Interviewer: A histidine on a strand stands out in this site on the C1q domain-containing protein of Mytilus galloprovincialis.

The target sequence is: MKMHSMCAFTLLFFSSSCLSANMDDSDKGKILELERKVVMMSDLYEEVMRSKTRIEELERKVQECSCSATHKRLLIPNTNPSLHIAFDAMISGSRDYVGHADVTIVFDEVLTNRGDAYQKDIGLFIAPVTGTYLFSWTIRSDSGSSFVSGLFVNGIRKVALHTDGSAQRILVPVATKTAILDLDVNDHVFIKAIGTITRGLLLSDINGHSSFAGTLLFTN

The starting minibinder is: MSEEERERLIRELKELFPMMAGKPVKTQRRVIKSVIQRHGKGIDPEILEFLQEYLEVLDIVEKASQ

The two are predicted to dock like this:
Amino acid sequence: MKMHSMCAFTLLFFSSSCLSANMDDSDKGKILELERKVVMMSDLYEEVMRSKTRIEELERKVQECSCSATHKRLLIPNTNPSLHIAFDAMISGSRDYVGHADVTIVFDEVLTNRGDAYQKDIGLFIAPVTGTYLFSWTIRSDSGSSFVSGLFVNGIRKVALHTDGSAQRILVPVATKTAILDLDVNDHVFIKAIGTITRGLLLSDINGHSSFAGTLLFTN
Amino acid sequence: MSEEERERLIRELKELFPMMAGKPVKTQRRVIKSVIQRHGKGIDPEILEFLQEYLEVLDIVEKASQ
């Protein structure tokens, strides 16, 4: 771990102001050691695991998990205050995701955050209870663009949305997708731009916002 | 924890760390705790130890910023 790795590490996890002069040497050592371990986890584990997955073949007999336990279709009134879970957030300006790996879209302007389940700083919804949730996201993109986004649960893409204006250069395309998902407590839900196939900017302004919203519909 | 579950968790964490970079300590703590709680007692011990160290460092950083 050289000086270049340390600089990149600080920018990734903590601001340079977090290493204050009031911090003793033991605390600085703990921070630096954690930063080193995180870099090693990101690089070394993937390299080692790729080597080992060539040897590990037998993945058969994988047990499946049935989600049919939520087949109760009757909506139960949400009268428990801890079950008032809803958010609606939008983006405060245009964003460029073109040309890179998939990147989380951070809807940073919060209209509603009942239950504080939406983490606006990172664009992440954390399910506070097991239940069935409704999510909706709207992507408005630049004229002549082709913008692809997806809803992810725990890093796994569940649903995709194509906001396609490529056939008409003067129209600003907008598209909305809704997903109803059974989630377990502490599941993560977020929207990513699929940057490798996206062409054009995400737009969000006074003429129309790109947004992400969700609510708990019912519990078991 | 199965080898497949361990690999998937490592992959998930690789995505989470860049998302959390430079974000408030409270946000990072909530994300890390949610991962620990989602997996419960079955989490790989080495990963659990790492995540607990992460939480400890977050506490240190938060105190130093006062």
């Amino acid at each position: 771990m050289k000086m270049h790795s340390m600089c990149a590490f600080t920018l990734l996890f903590f601001s340079s102001s977090c290493l204050s002069a009031n911090m003793d040497d033991s605390d600085k050592g703990k921070i630096l050691e954690l930063e080193r371990k995180v870099v090693m986890m990101s690089d070394l584990y993937e390299e080692v695991m790729r080597s080992k997955t060539r040897i590990e073949e037998l993945e058969r007999k994988v047990q499946e998990c049935s989600c049919s336990a939520t087949h109760k279709r009757l909506l139960i009134p949400n009268t428990n205050p801890s079950l008032h879970i809803a958010f609606d957030a939008m983006i405060s300006g245009s964003r460029d995701y073109v040309g890179h790996a998939d990147v989380t879209i951070v809807f940073d302007e919060v209209l509603t955050n009942r239950g504080d389940a939406y983490q606006k700083d990172i664009g992440l919804f954390i399910a506070p209870v097991t239940g069935t949730y409704l999510f909706s996201w709207t992507i408005r993109s630049d004229s002549g663009s082709s913008f692809v986004s997806g809803l992810f649960v725990n890093g796994i893409r569940k649903v995709a949305l194509h906001t396609d204006g490529s056939a008409q250069r003067i129209l600003v395309p907008v598209a909305t997708k809704t997903a109803i998902l059974d989630l377990d407590v502490n599941d993560h839900v977020f929207i990513k731009a699929i940057g490798t196939i996206t062409r054009g900017l995400l737009l969000s302004d006074i003429n129309g916002h790109s947004s992400f919203a969700g609510t708990l519909l019912f519990t078991n | 924890m199965s080898e497949e579950e361990r690999e998937r968790l490592i992959r998930e964490l690789k995505e989470l760390f860049p998302m959390m970079a430079g974000k408030p300590v409270k946000t990072q703590r909530r994300v890390i705790k949610s991962v620990i709680q989602r997996h419960g007692k079955g989490i790989d011990p080495e990963i659990l130890e790492f995540l607990q160290e992460y939480l400890e460092v977050l506490d240190i950083v938060e105190k130093a910023s006062q």

How do they meet?

Designer: That histidine, target His188, touches binder Leu16 on helix 1 and Ser34 and Arg38 on helix 2. Binder helix 3 lies against the target's N-terminal region. All structures and binding outcomes here are computed predictions, not measurements. Every swap is in the binder, and each candidate is compared with the reference, the best design so far.

Interviewer: Glu15 forms a salt bridge with target Lys192, Leu16 touches target His188, and Phe50 rests against target Leu34, Lys37, Val38 and Met41. Would p.Glu15Tyr, p.Leu16Asn and p.Phe50Arg disrupt binding?

Designer: Yes, predicted binding is badly disrupted, with no reliable pose. Losing a charge pair and hydrophobic contacts could explain it, but the swaps cannot be separated.

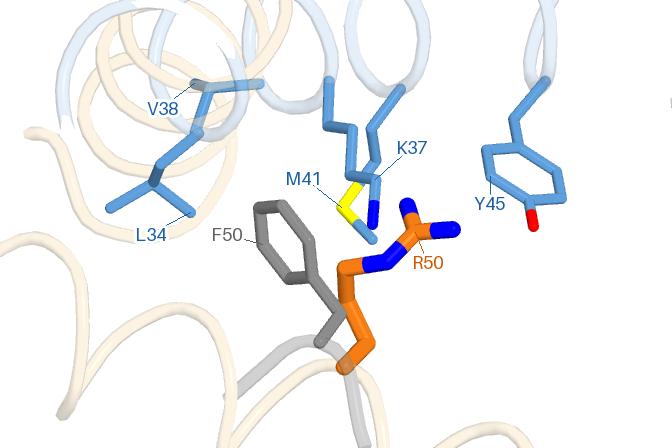
Swap p.Phe50Arg is overlaid on the earlier pose, with the old side chain gray, the new one orange, and target Leu34, Lys37, Val38, Met41 and Tyr45 blue. Throughout, dashed lines are the polar contacts of just the one model drawn; the description keeps to bonds found in a majority of the models.

Interviewer: Leu13 touches target Met41. Arg38 hydrogen-bonds to target Asn154, His188 and the Asn186 backbone, and pairs with Asp187. What's the verdict on p.Leu13Ile with p.Arg38Trp?

Designer: Unfavorable: much weaker predicted binding, and an uncertain placement. Tryptophan lacks arginine's charge and probably cannot sustain that polar network, though Ile13 may contribute.

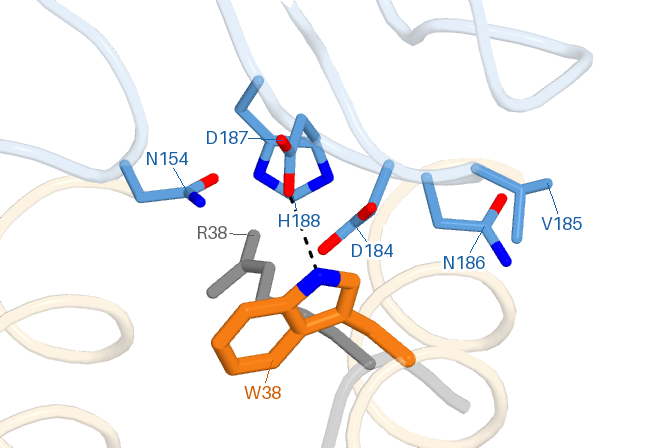
Swap p.Arg38Trp is shown with target Asn154, Asn186, Asp187 and His188.

Interviewer: Take p.Arg38Leu, at that same network, with p.Glu46Asp, where the glutamate has no stable contact. Does this candidate retain, exceed or fall short of the reference's binding?

Designer: It falls far short in the prediction, without a trustworthy pose. Leucine is the likelier cause, since its side chain offers neither hydrogen bonds nor charge.

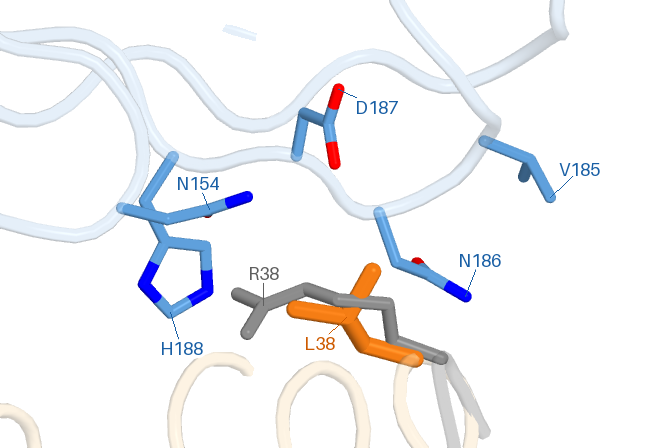
Swap p.Arg38Leu appears beside target Asn154, Asn186, Asp187 and His188.

Interviewer: Glu7 on helix 1 has no lasting contact, and Val35 on helix 2 only grazes target His188. Is p.Glu7Arg with p.Val35Thr an improvement or a regression?

Designer: A large predicted regression, with no settled placement. The contacts don't explain it.

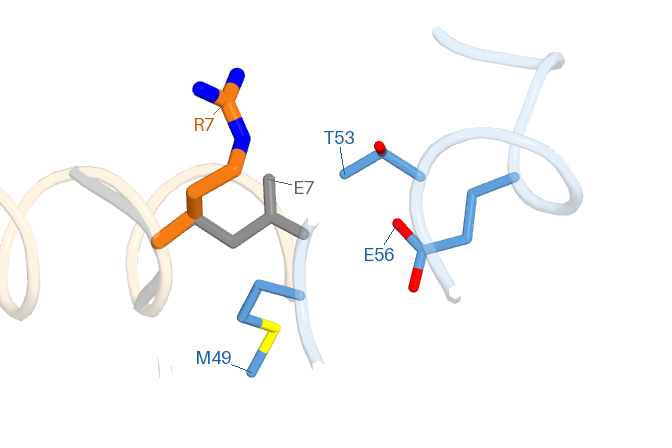
Swap p.Glu7Arg is overlaid on the earlier pose near target Met49, Thr53 and Glu56.

Interviewer: Glu3 and Glu4 lack steady contacts, while Arg30 on helix 2 hydrogen-bonds to the target's Asp116 backbone and leans on Gln119. Would p.Glu3Pro, p.Glu4Leu and p.Arg30Ala disrupt binding?

Designer: No, predicted binding looks undisturbed, and the reference stays. Ala30 just brushes target Gln119 and Ile126, while binder Leu13 and Val31 lose target Met41 and Leu124, respectively. Arg30 seems dispensable in this setting.

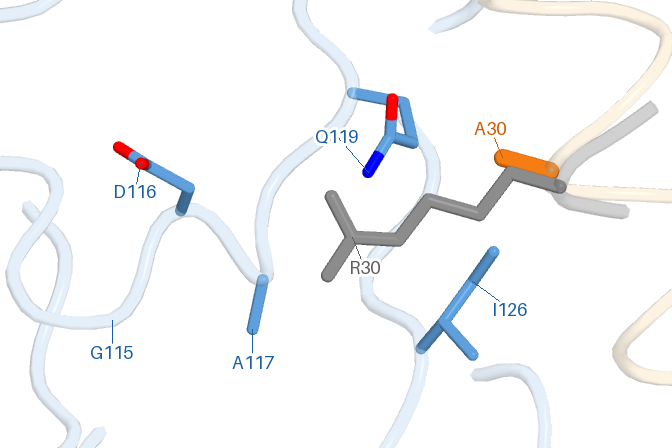
Swap p.Arg30Ala is shown with target Asp116, Gln119 and Ile126.

Interviewer: What's the verdict on p.Glu3Pro, p.Lys33Leu and p.Phe50Gln? Of the old residues, only Phe50 on helix 3 holds the target, at Leu34, Lys37, Val38 and Met41.

Designer: Favorable: stronger predicted binding, so all three enter the reference. The pose is different, and none of the new residues steadily touches the target. Removing the aromatic ring may release helix 3 and allow a better fit elsewhere, but no swap earns individual credit.

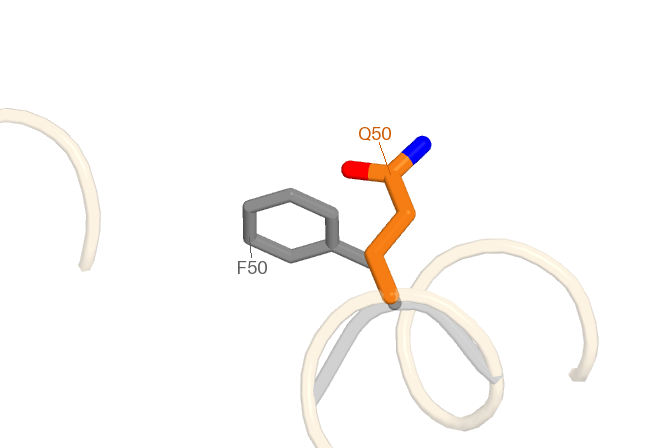
Swap p.Phe50Gln is shown with the old binder overlaid on the new pose and no target residue close enough to draw.

Interviewer: Met20 on helix 1 skims target Ile122, and Val31 on helix 2 sits against target Leu124. Does p.Met20Phe with p.Val31Ile retain, exceed or fall short of the new reference's binding?

Designer: It is predicted to fall far short, with no dependable pose. Both side chains grow, so crowding at this hydrophobic patch is plausible.

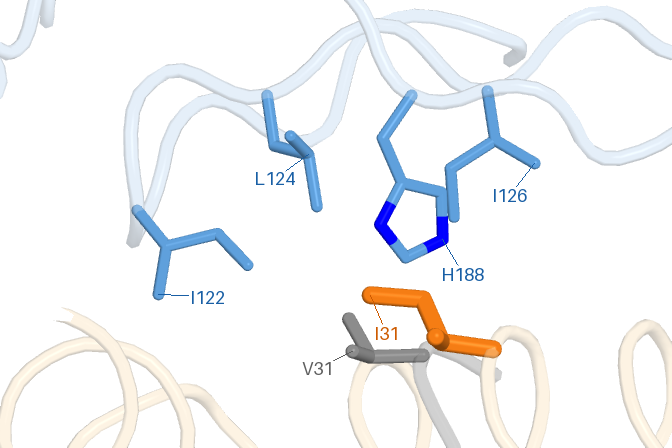
Swap p.Val31Ile is overlaid on the earlier pose beside target Ile122, Leu124, Ile126 and His188.

Interviewer: Glu15 pairs with target Lys192, and Lys23, in the binder's loop, touches target Asp121 and Ile122. Is p.Glu15Trp with p.Lys23Gln an improvement or a regression?

Designer: A large regression in computed binding. In a different pose, Gln23 keeps both neighbors, while Trp15 finds no stable partner. That suggests the lost salt bridge matters, although removing a positive charge near target Asp121 could also hurt.

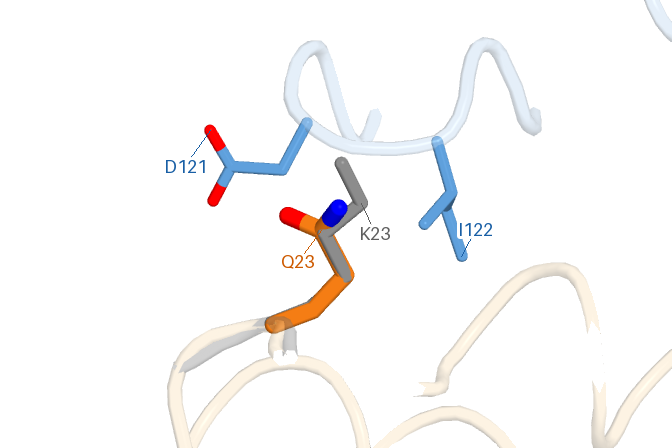
Swap p.Lys23Gln appears with target Asp121 and Ile122, the old binder overlaid on the new pose.

Interviewer: Arg38 still holds its network around target Asp187, and Glu56 on helix 3 now has no steady contact. Would p.Arg38Phe with p.Glu56Met disrupt binding?

Designer: Yes, severely, according to the prediction, and no clear pose emerges. Phenylalanine cannot replace arginine's hydrogen bonds or salt bridge, which is the likely cost, though it isn't isolated here.

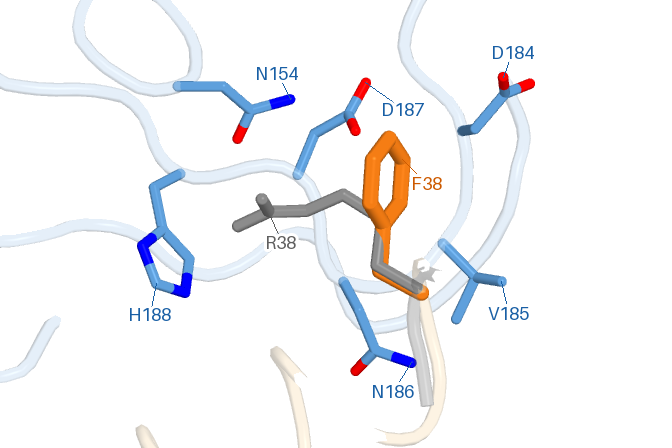
Swap p.Arg38Phe is overlaid on the earlier pose near target Asn154, Asn186, Asp187 and His188.

Interviewer: What's the verdict on p.Arg30Leu with p.Arg38Met? The first arginine reaches target Asp116 and Gln119, the second the cluster around target Asp187.

Designer: Unfavorable: binding is expected to be far weaker, and the placement is unresolved. Methionine is long and flexible, so reach without charge is probably insufficient at position 38. Leu30 may share the blame.

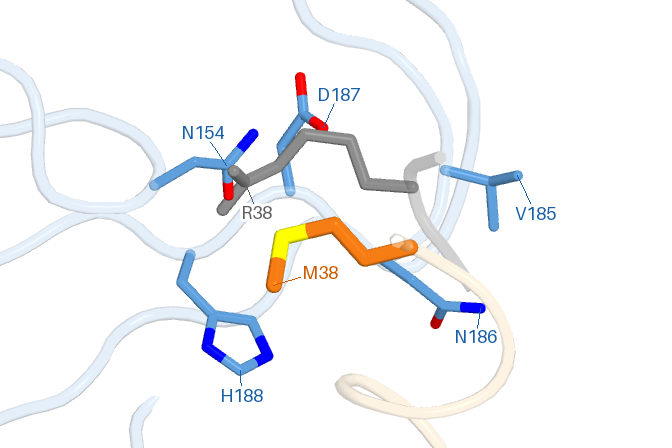
Swap p.Arg38Met is shown with target Asn154, Asn186, Asp187 and His188.

Interviewer: Along helix 1, Glu12, Glu15 and Leu16 meet target Asn154, Lys192 and His188, respectively. With p.Glu12Ser, p.Glu15Asp and p.Leu16Gln, does binding match, exceed or fall short of the reference?

Designer: Modelled binding falls far short, with no convincing pose. Aspartate keeps the charge but may not reach the lysine, and glutamine puts a polar group where leucine covers the histidine. Any of the three swaps could matter.

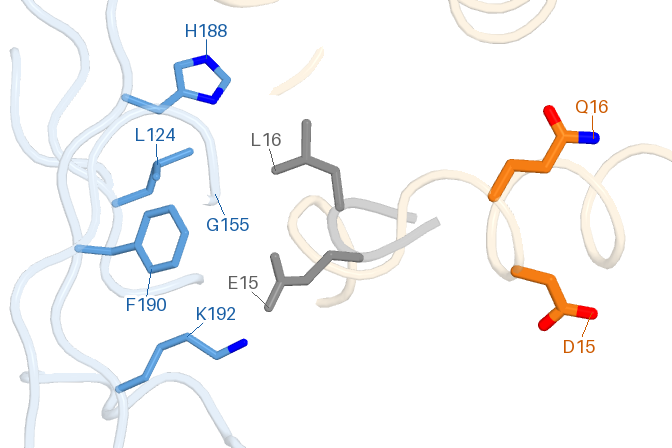
Swaps p.Glu15Asp and p.Leu16Gln are overlaid on the earlier pose near target Leu124, His188, Phe190 and Lys192.

Interviewer: Loop residue Pro24 rests on target Asp121, Arg30 meets target Asp116 and Gln119, and Glu56 has no regular partner. Are p.Pro24Arg, p.Arg30Gln and p.Glu56Phe together an improvement or a regression?

Designer: A steep predicted regression, leaving the pose in doubt. Since alanine is tolerated at position 30 in the starting design, I suspect the loss of proline's stiffness in the loop, but that remains an inference.

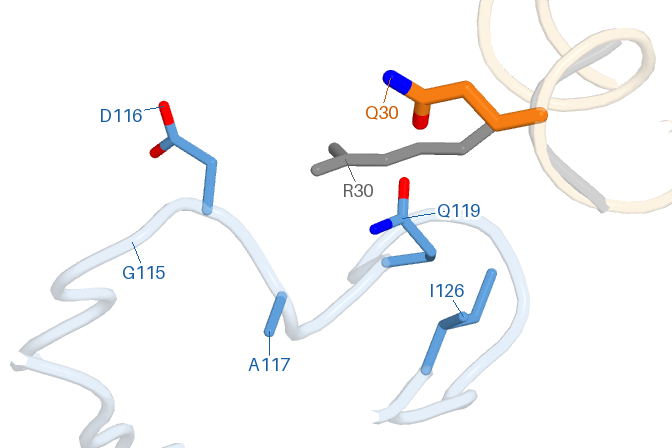
Swap p.Arg30Gln is overlaid on the earlier pose beside target Asp116, Gln119 and Ile126.

Interviewer: Pro18 on helix 1 makes no persistent target contact. Would p.Pro18Glu disrupt binding?

Designer: No, it enhances predicted binding and joins the reference. The pose shifts, yet Glu18 makes no persistent contact either. The gain belongs to this lone swap, though contacts don't explain it. Replacing proline restores a backbone hydrogen-bond donor, which may help the helix settle.

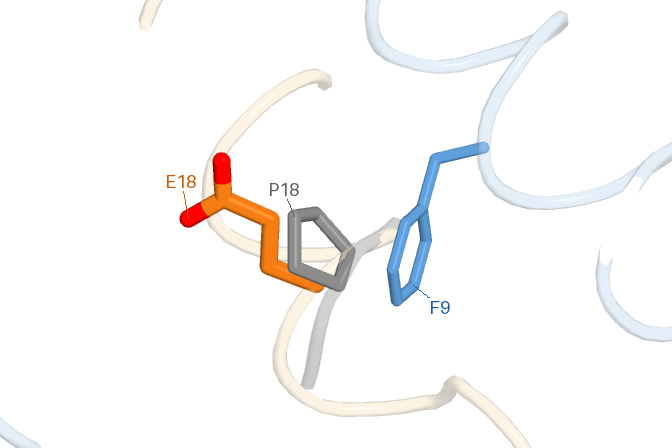
Swap p.Pro18Glu appears near target Phe9, the old binder overlaid on the new pose.

Interviewer: Ile60 and Val61 on helix 3 touch the target's N-terminal region in the starting design but have no steady contact in this reference. What's the verdict on p.Ile60Asp with p.Val61Arg?

Designer: Favorable: stronger computed binding, and both carry forward. The pose shifts again, with neither new residue engaging the target. Charged side chains may suit a surface left facing water better than hydrophobic ones do, but their separate effects are unknown.

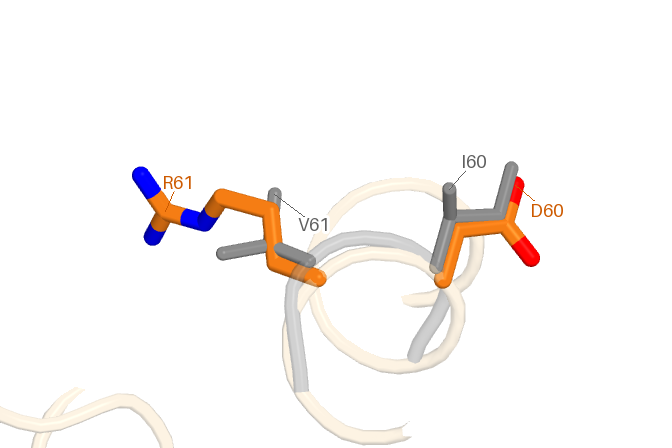
Swaps p.Ile60Asp and p.Val61Arg are shown with the old binder overlaid on the new pose and no target residue close enough to draw.

Interviewer: Glu15 now touches target Phe190 as well as Lys192. Lys23 lies against target Asp121 and Ile122, and Arg30 meets target Asp116 and Gln119. Does combining p.Glu15Lys, p.Lys23Arg and p.Arg30Ile retain, exceed or fall short of the reference's binding?

Designer: The prediction has it falling far short, without a reliable placement. Lys15 would face the target's positive Lys192, so repulsion is a reasonable guess, although the other swaps may add to the loss.

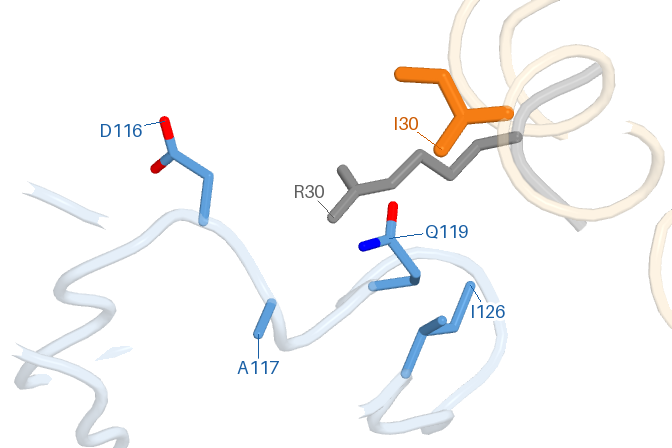
Swap p.Arg30Ile is shown with target Asp116, Ala117, Gln119 and Ile126.

Interviewer: Which design comes out best?

Designer: The one carrying p.Glu3Pro, p.Pro18Glu, p.Lys33Leu, p.Phe50Gln, p.Ile60Asp and p.Val61Arg. Its predicted binding is far better than the starting design's, and its interface is modelled with confidence.

Its sequence is: MSPEERERLIRELKELFEMMAGKPVKTQRRVILSVIQRHGKGIDPEILEQLQEYLEVLDDREKASQ

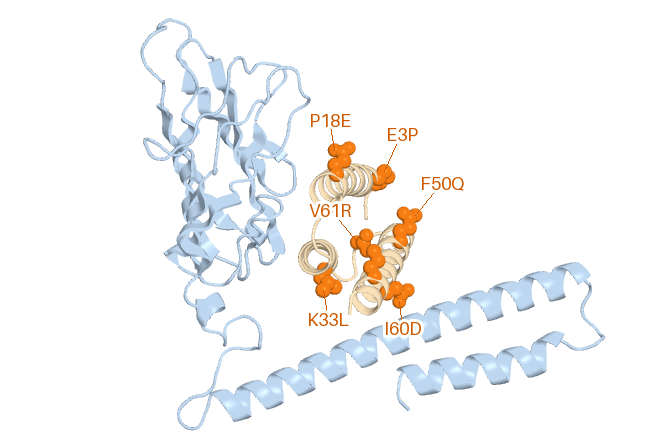
The whole final complex shows the target in pale blue and the binder in pale orange, with side chains that differ from the start as orange spheres.

Interviewer: So what does this target want from a binder?

Designer: The predictions favor an interface carried by helices 1 and 2 and the loop between them. They favor arginine at binder position 38, bonding to target Asn154, Asn186, Asp187 and His188, glutamate at 15 for target Lys192 and Phe190, and leucine at 16 against target His188. Compact Val31 covers target Leu124, while Lys23 and Pro24 meet the target loop around Asp121. Every candidate that changes these positions fares far worse, though always with accompanying swaps.

Binder Thr27, Ser34 and Gln37, never varied, supply hydrogen bonds to target Asp121, His188 and Asn186, respectively. Binder Glu12 and Met19 add contacts with target Asn154 and Thr104. The need for Arg30 is less certain.

The predictions argue against hydrophobic residues at 38, losing or shortening the acid at 15, polar residues at 16, and extra bulk at 20 and 31 together. They favor keeping that face intact and adjusting positions outside it, with glutamate replacing proline at 18 and polar or charged side chains along helix 3.